# Antibody Fv edits against a squalene cyclase N-terminal domain-containing protein

Target, from a marine sediment metagenome: MKALLDLLTERQRQSGMWSADHDDGHTSQDWDRFIRCRLDEFYSDNPGGGTTPERRRRELMIHIAALALAALEADDRGGLAMRT

Starting Fv, with heavy (HC) and light (LC) chains each numbered sequentially: VH: QVQLQESGPGLVKPSETLSLTCTVSGGSISGMFIAWGWIRQPPGKGLEWIGSIFYFGITYYNPSLKSRVTISVDTSKNQFSLKMNSMTAADTAVYYCARELIVSPGDDPGDSTSFFDYWGQGTLVTVSS VL: QSALTQPPSVSGAPGQRVAISCTGSSATIGEYNYVHWYQQLPRTAPKLLIYGGSIRASGVPDRFSGSQSGTSASLVITGLQPEDEADYFCQSLDISYDAIVFGTGTKVTVL

The predicted pose of the binder on its target:
């Protein structure tokens, strides 16, 4: 239950930042790059404390899952998400 | 304004199946950040969550009831339903349907929560031989 | 299996302050696990009062306030009114059990 709720609320936050038209213009390579960028930030990030490594990793997984969901939504609307 | 109304039989025989339907009016059942829940309350006792369903068919059940509960949704009728098998006297309760909102109060990854903002009036289901 | 523990009853005279505790565990109440509160008037459905630990639902008077810290939460009613006589329930998600859980309930009596 909690995992689905976390995914849905993260997806909602992203949709408040980025329009459907904006997302529809992204190709598969763009969505791959967004996911790789989150991974790169995670491994290069050096937090000052207060957030556990397990919590940081969960947040990463939520962000990646929400990006993947956004790509699928864009594909359903007929966008470029599955095109190179 | 969203309104919920439970319907179904008020009397069920032991070992038989309870079947209830909740009709949603004043709003669509098809909301991404909305789930639809069943909660029961034995007379003079507390509230017990039975389960919740999203309009796209994903369900969550109270683990103590999961083996005998099925929740379903019919988006064309704006309804969701509860079936509970093998009813006993201990299942005598008021059964509520409710709308479950999903929010992120701190706007922070992983801080999601849910609560019930609209409730039906409830229907008493008595299990008696 | 998991319960949120509330006192069975509290009482106060009109105008007084009453507080209702909701005691949980690390699986039910915490930094990423919010408590919600419901009022149930006699023979009626529950009504949402507080969500997200401290946010009042629409139309709920300012005399109702919620807070949470550690593995516990509190609902405070100031300026107690006769119409506040009801049962009060807290609610959260038990993350380990994967279930929505309600507190044991508190009857507020106005003297």
């Amino acid at each position: 239950m909690k995992a689905l709720l976390d995914l849905l609320t993260e997806r909602q936050r992203q949709s408040g930042m980025w329009s459907a038209d904006h997302d529809d213009g992204h190709t598969s390579q763009d969505w791959d790059r967004f996911i790789r960028c989150r991974l790169d930030e995670f491994y290069s990030d050096n937090p000052g404390g207060g957030t556990t490594p397990e919590r940081r990793r969960r947040e990463l997984m939520i962000h990646i899952a929400a990006l993947a969901l956004a790509a699928l939504e864009a594909d359903d609307r007929g966008g470029l998400a599955m095109r190179t | 304004q969203v309104q919920l109304q439970e319907s179904g039989p008020g009397l069920v025989k032991p070992s038989e199946t309870l079947s209830l339907t909740c009709t949603v009016s004043g709003g669509s059942i098809s909301g991404m950040f909305i789930a639809w829940g069943w909660i029961r309350q034995p007379p003079g006792k507390g509230l017990e969550w039975i389960g919740s369903i999203f309009y796209f068919g994903i369900t969550y059940y109270n683990p103590s009831l999961k083996s005998r509960v099925t929740i379903s949704v019919d988006t064309s009728k704006n309804q969701f339903s509860l079936k509970m098998n093998s009813m006993t006297a201990a299942d005598t309760a008021v059964y509520y349907c409710a709308r479950e909102l999903i929010v992120s109060p701190g706007d922070d990854p992983g801080d999601s929560t849910s609560f019930f903002d609209y409730w039906g009036q409830g229907t008493l289901v008595t299990v008696s031989s | 299996q998991s319960a949120l523990t509330q006192p069975p009853s509290v009482s106060g005279a009109p105008g007084q302050r009453v507080a209702i505790s909701c005691t949980g565990s690390s699986a039910t109440i915490g930094e990423y696990n919010y408590v919600h509160w419901y009022q149930q008037l006699p023979r009626t459905a529950p009504k949402l009062l507080i969500y997200g630990g401290s946010i009042r639902a629409s139309g709920v008077p300012d005399r109702f306030s919620g807070s949470q810290s550690g593995t516990s939460a509190s609902l405070v009613i100031t300026g107690l009114q006769p119409e506040d006589e009801a049962d009060y329930f807290c609610q959260s998600l038990d993350i380990s059990y994967d279930a929505i859980v309600f507190g044991t309930g508190t009857k507020v009596t106005v003297l």

All structures and binding changes described here are computational predictions, not experimental observations.

## Step 1: HC Y60S + D111E + S112Y

Computed binding goes down sharply, and the variant has no reliable placement on the target. In the starting template, HC Y60 rests against target M1 and L4, and HC D111 only grazes K2 and D6. HC S112 hydrogen-bonds to target K2 and D6 while fitting against L5 and T9. Tyrosine may be too large for that spot, though the lost ring at HC 60 could also matter.

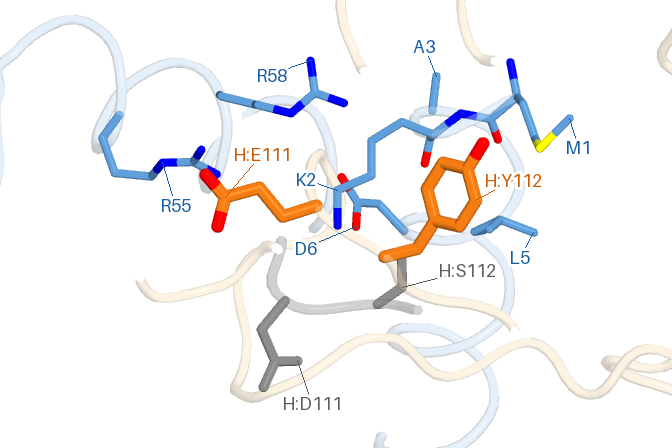
HC S112Y and D111E, overlaid on the template's pose near target K2, L5 and D6, with old side chains gray, new ones orange and target residues blue. Dashes in these pictures mark polar contacts in a single prediction; only those that persist from model to model count as bonds in the text.

## Step 2: HC Y60F + P109D + S112R

The combination is predicted to be very harmful, with no dependable pose. HC Y60F keeps the ring, but P109D puts an acid where proline lies against target E59 and H63, and S112R replaces a compact hydrogen-bonding residue with a long cation. Charge repulsion and crowding are both plausible causes.

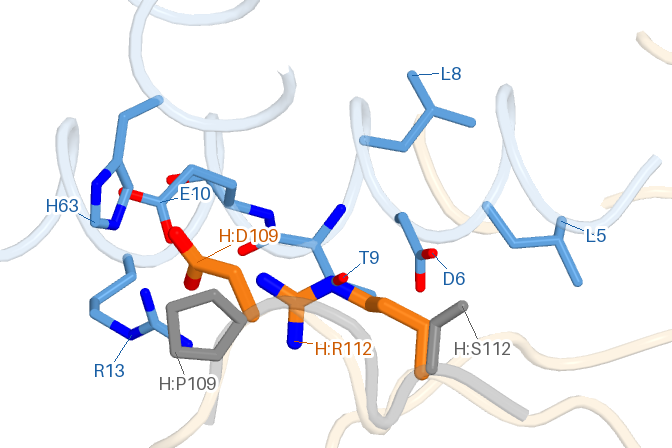
HC S112R and P109D, overlaid on the template's pose near target L5, D6, T9 and H63.

## Step 3: HC F33D + S104N

The modelled interface improves, and this variant becomes the template. In CDR-H1, HC F33 touches target L8 and Q12, whereas aspartate keeps only Q12. In CDR-H3, HC N104 meets target T9 as serine did. Elsewhere, HC M32 leaves target L8, HC P109 reaches I62, and HC D111 forms a salt bridge with R55. The benefit may come from this resettling of the loops, and neither edit can be credited alone.

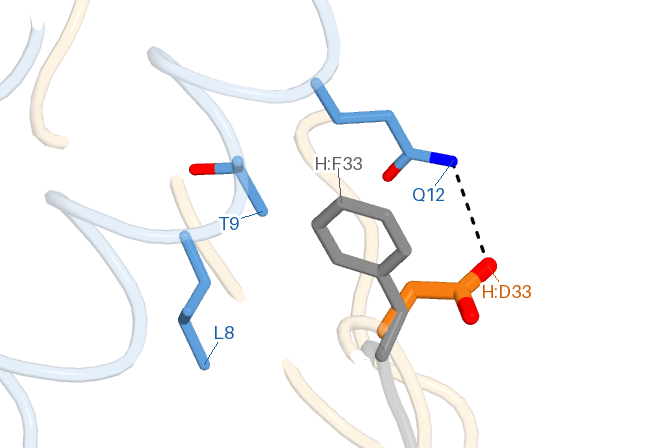
HC F33D beside target L8, T9 and Q12.

## Step 4: HC S112Y + LC I95F

This pair is predicted to be strongly deleterious, and the model cannot settle on a binding mode. LC I95 has no stable contact to lose, while HC S112 holds hydrogen bonds to target K2 and D6. Suspicion therefore falls mainly on the bulky tyrosine, which also appears in step 1.

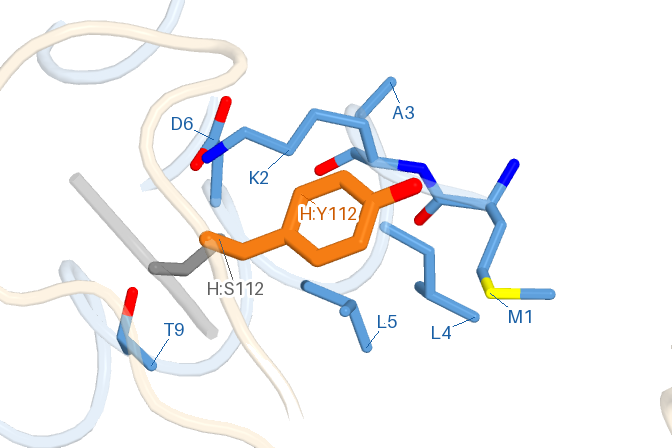
HC S112Y, overlaid on the template's pose near target K2, L5, D6 and T9.

## Step 5: HC G57N + P105M

Computed binding goes up, and both edits are carried forward. Neither position has a lasting target contact before or after. HC M32 now lies against target L8 and R11, and HC F54 trades L8 for M1. Target R55 loses its salt bridge with HC D111 and a hydrogen bond to the HC P109 backbone. Replacing glycine and proline may alter the shapes of CDR-H2 and CDR-H3, but the contacts do not clearly explain the gain.

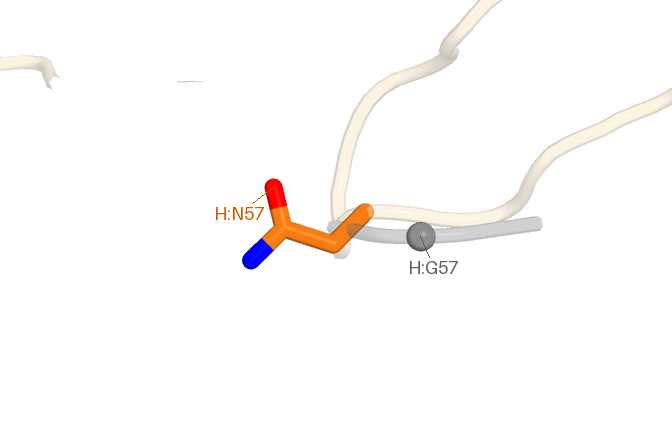
HC G57N, with no target residue close enough to be drawn.

## Step 6: HC V103Y + S114R

The modelled interface deteriorates severely, leaving no trustworthy pose. In the template, HC V103 only brushes target T9, and HC S114 sits against L5. Both CDR-H3 replacements are much larger, and one brings charge next to a hydrophobic leucine, so the loop may no longer fit along the target helix.

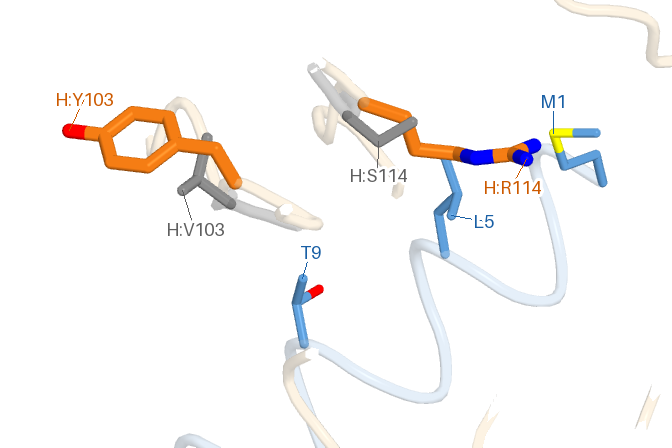
HC S114R and V103Y, overlaid on the template's pose near target M1, L5 and T9.

## Step 7: HC D33Y + G110D

The variant is predicted to bind far more weakly. HC Y33 touches target Q12, as aspartate does. HC G110 uses its backbone to hydrogen-bond with target K2 and R55. Aspartate keeps the K2 bond and replaces the other with a salt bridge to R55, but it also lands close to the acidic E59. HC D108 loses target E59, and HC I102 loses T9. Repulsion or the loss of glycine's flexibility may outweigh the new bridge.

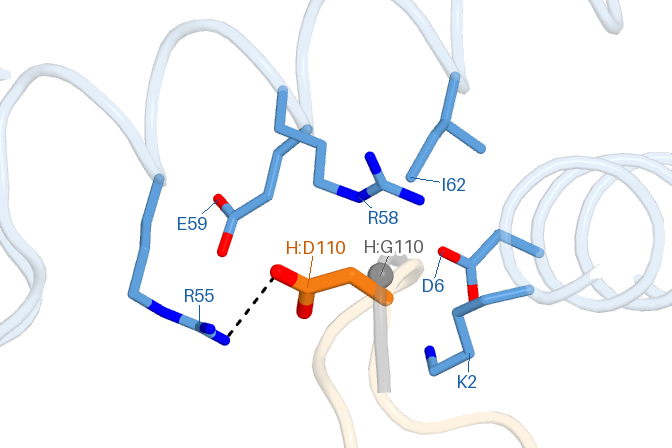
HC G110D among target K2, R55 and E59.

## Step 8: LC D98E + A99M

These CDR-L3 edits are predicted to be neutral, so the template stays. LC E98 preserves the hydrogen bond to the target M1 backbone, though not aspartate's packing against that residue. LC M99 only skims target M1, like alanine. This edge of the site seems to accept longer side chains without rewarding them.

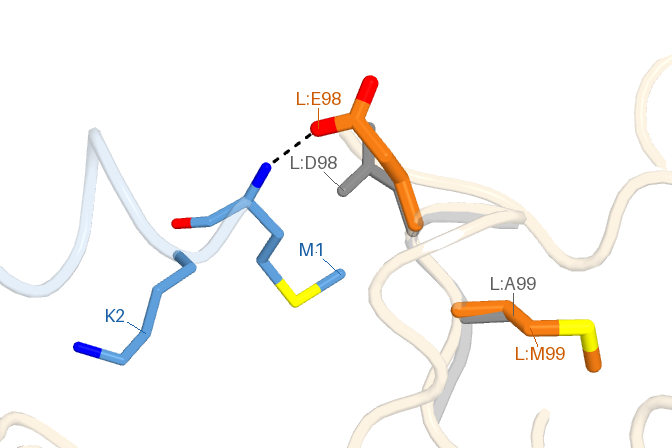
LC D98E and A99M beside target M1 and K2.

## Step 9: HC F56L + LC I95T + LC S96N

The set is predicted to be beneficial and joins the template. In CDR-H2, HC F56 leans on target L69, which leucine hardly reaches. Neither LC position makes steady contact before or after. However, HC Y55 gains a hydrogen bond to target E73, HC F54 regains L8, and HC M32 moves from L8 to Q12. The smaller leucine may let its neighbours seat better, although the LC edits could contribute indirectly.

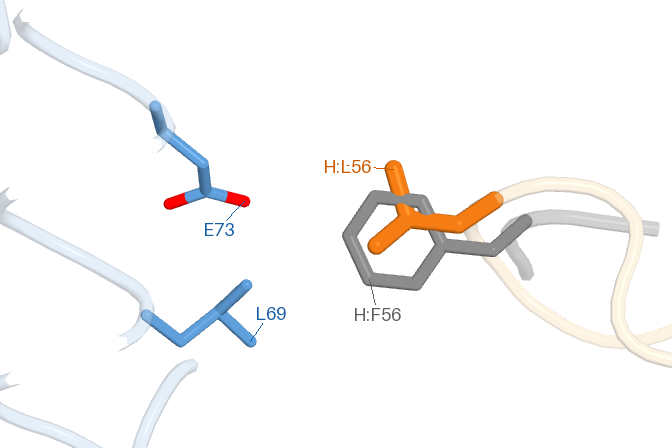
HC F56L near target L69 and E73.

## Step 10: HC S112T + LC Y32F

Computed binding goes down, and the pair is dropped. LC F32 lies against target R55 just as tyrosine does. HC T112 still hydrogen-bonds to target D6, but it merely touches T9, with which serine forms a hydrogen bond. The backbone bonds from HC 111 and 112 to target D6 also disappear. Even an added methyl group may disturb this network, though the LC edit is not ruled out.

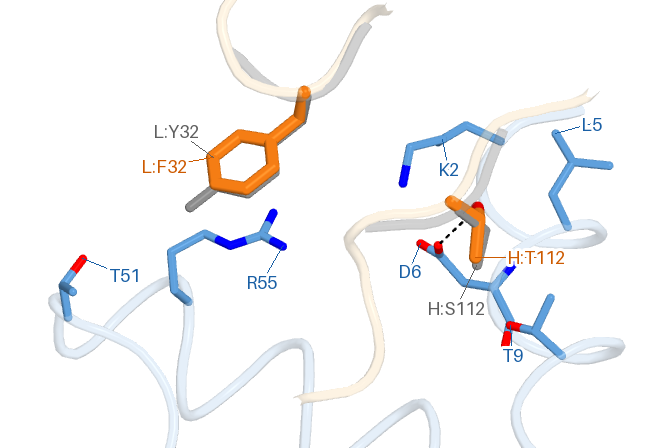
HC S112T and LC Y32F with target L5, D6, T9 and R55.

## Step 11: HC I102H + T113S

The edits are predicted to be very harmful. HC I102 spans target L5 and T9, whereas histidine keeps only L5, and HC S113 gives up threonine's faint contact with L5. HC N104 also leaves target T9, and the HC D111 backbone releases D6. A polar ring is probably a poor match for this largely nonpolar patch.

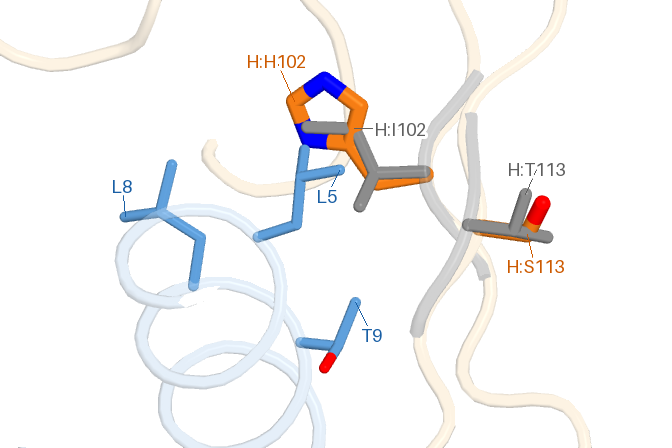
HC I102H and T113S facing target L5, L8 and T9.

## Step 12: HC I58L + I102Y + V103I

This variant is predicted to bind more weakly than the template. HC L58 keeps target L4, and HC I103 remains marginal at T9. HC Y102 adds target L8 to isoleucine's L5 and T9. Meanwhile, HC S112 gains hydrogen bonds to target K2 and the D6 backbone but loses the one to T9, and HC D111 loses its backbone bond to D6. The ring may buy its wider contact by displacing the loop.

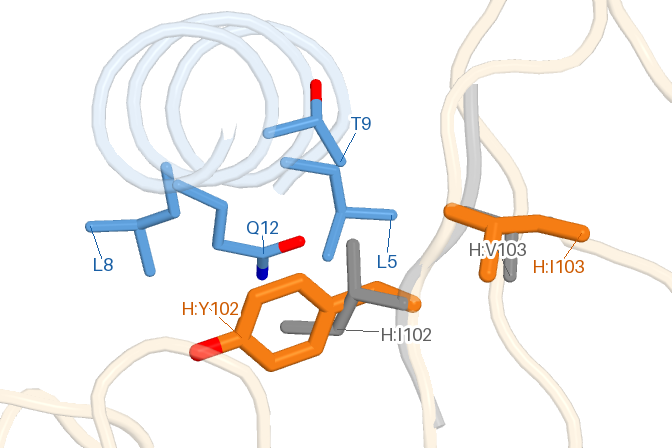
HC I102Y and V103I next to target L5, L8, T9 and Q12.

## Step 13: HC I58F + I102L

The pair is predicted to be harmless but offers no gain, and the template is kept. HC F58 covers target L4 as isoleucine does, while HC L102 holds L5 and exchanges T9 for L8. HC N104 loses target T9 and HC D111 loses its D6 bond, just as in step 11. Those losses alone therefore seem not to explain that step's drop, which points to side-chain character at HC 102.

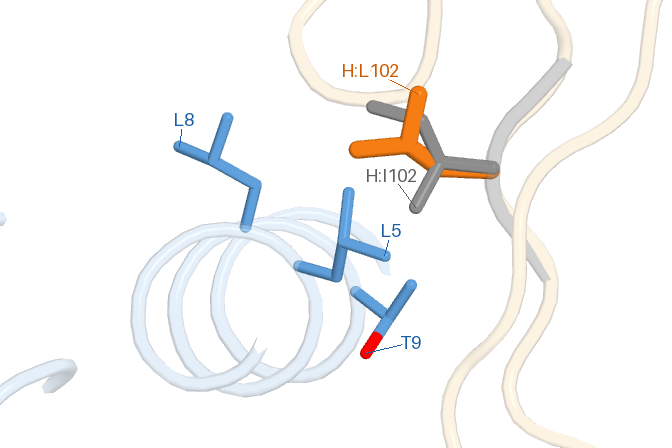
HC I102L against target L5, L8 and T9.

## Step 14: HC G110D + D111S + S114A

The modelled interface deteriorates greatly. HC D110 again gains a salt bridge to target R55 while losing the backbone bond to it and approaching E59. HC S111 loses the backbone bond to target D6, and HC A114 keeps L5. As in step 7, HC D108 leaves target E59 and HC I102 leaves T9, and HC F54 now loses L8 too. The repeated pattern implicates G110D without isolating it.

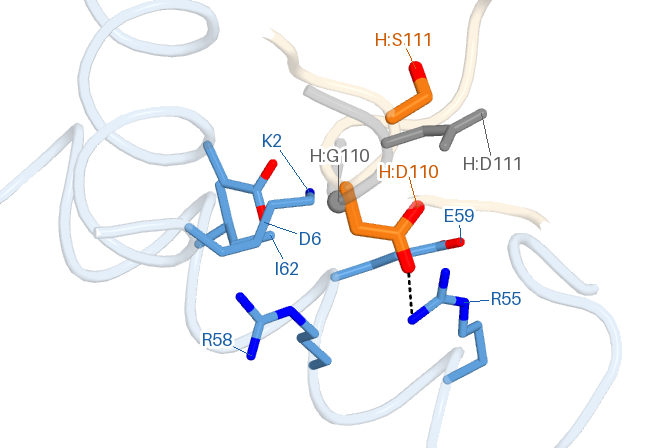
HC G110D and D111S near target K2, D6, R55 and E59.

## Step 15: HC I102K + S112K

Computed binding goes down steeply, and no convincing pose emerges. One lysine replaces the hydrophobic contact with target L5 and T9, and the other replaces the serine bonded to D6 and T9. Although target D6 is acidic, long charged side chains probably cannot be accommodated so close to the helix.

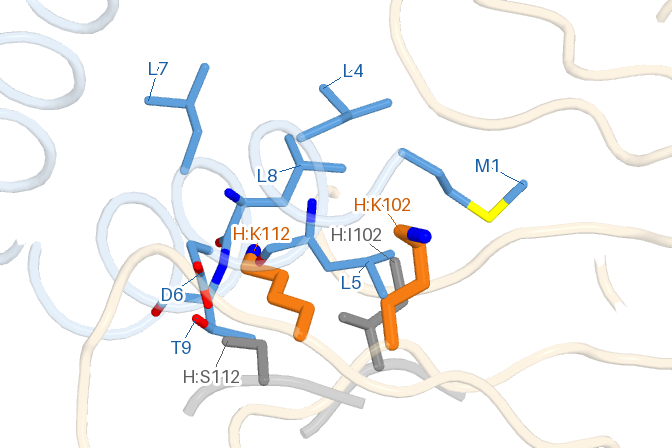
HC S112K and I102K, overlaid on the template's pose near target L5, D6, L8 and T9.

## The resulting design

The best design is the template from step 9, carrying HC F33D + F56L + G57N + S104N + P105M and LC I95T + S96N. It is predicted to bind much more tightly than the starting Fv, with a confidently modelled interface.

Final sequence: VH: QVQLQESGPGLVKPSETLSLTCTVSGGSISGMDIAWGWIRQPPGKGLEWIGSIFYLNITYYNPSLKSRVTISVDTSKNQFSLKMNSMTAADTAVYYCARELIVNMGDDPGDSTSFFDYWGQGTLVTVSS VL: QSALTQPPSVSGAPGQRVAISCTGSSATIGEYNYVHWYQQLPRTAPKLLIYGGSIRASGVPDRFSGSQSGTSASLVITGLQPEDEADYFCQSLDTNYDAIVFGTGTKVTVL

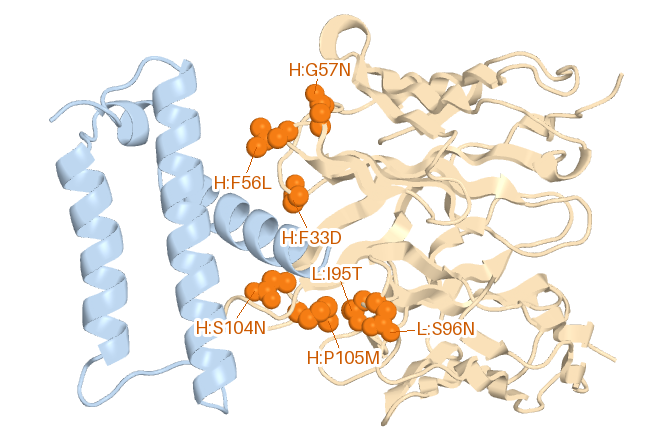
The whole final complex, with the target pale blue, the binder pale orange and side chains that differ from the start shown as orange spheres.

## What the predictions favor on this target

The predictions favor a hydrophobic surface over target M1, L4, L5 and L8, supplied by HC W49, F54, Y55, I58, Y60 and I102, with LC L93 and I100 also meeting M1. HC 102 does best with isoleucine or leucine, as variants with tyrosine, histidine or lysine there all fare worse. HC 58 appears to accept phenylalanine, and either acid at LC 98 can bond to the target M1 backbone.

Target K2, D6, T9 and R55 appear to want a compact, closely fitted CDR-H3. That means glycine at HC 110, whose backbone bonds to target K2 and R55, and serine at HC 112, which bonds to D6 and T9. Every variant replacing either has lower computed binding, although always alongside other edits. Avoid bulk at HC 112, and avoid introducing acids at HC 109 or 110 near target E59, even where a salt bridge to R55 is available.

The predicted gains come from grouped edits at or beyond the rim, including smaller side chains at HC 33 and 56. They leave HC M32 against target R11, Q12 and S15, and HC Y55 hydrogen-bonded to E73. The model thus favors preserving the central contacts while varying the loop positions around them.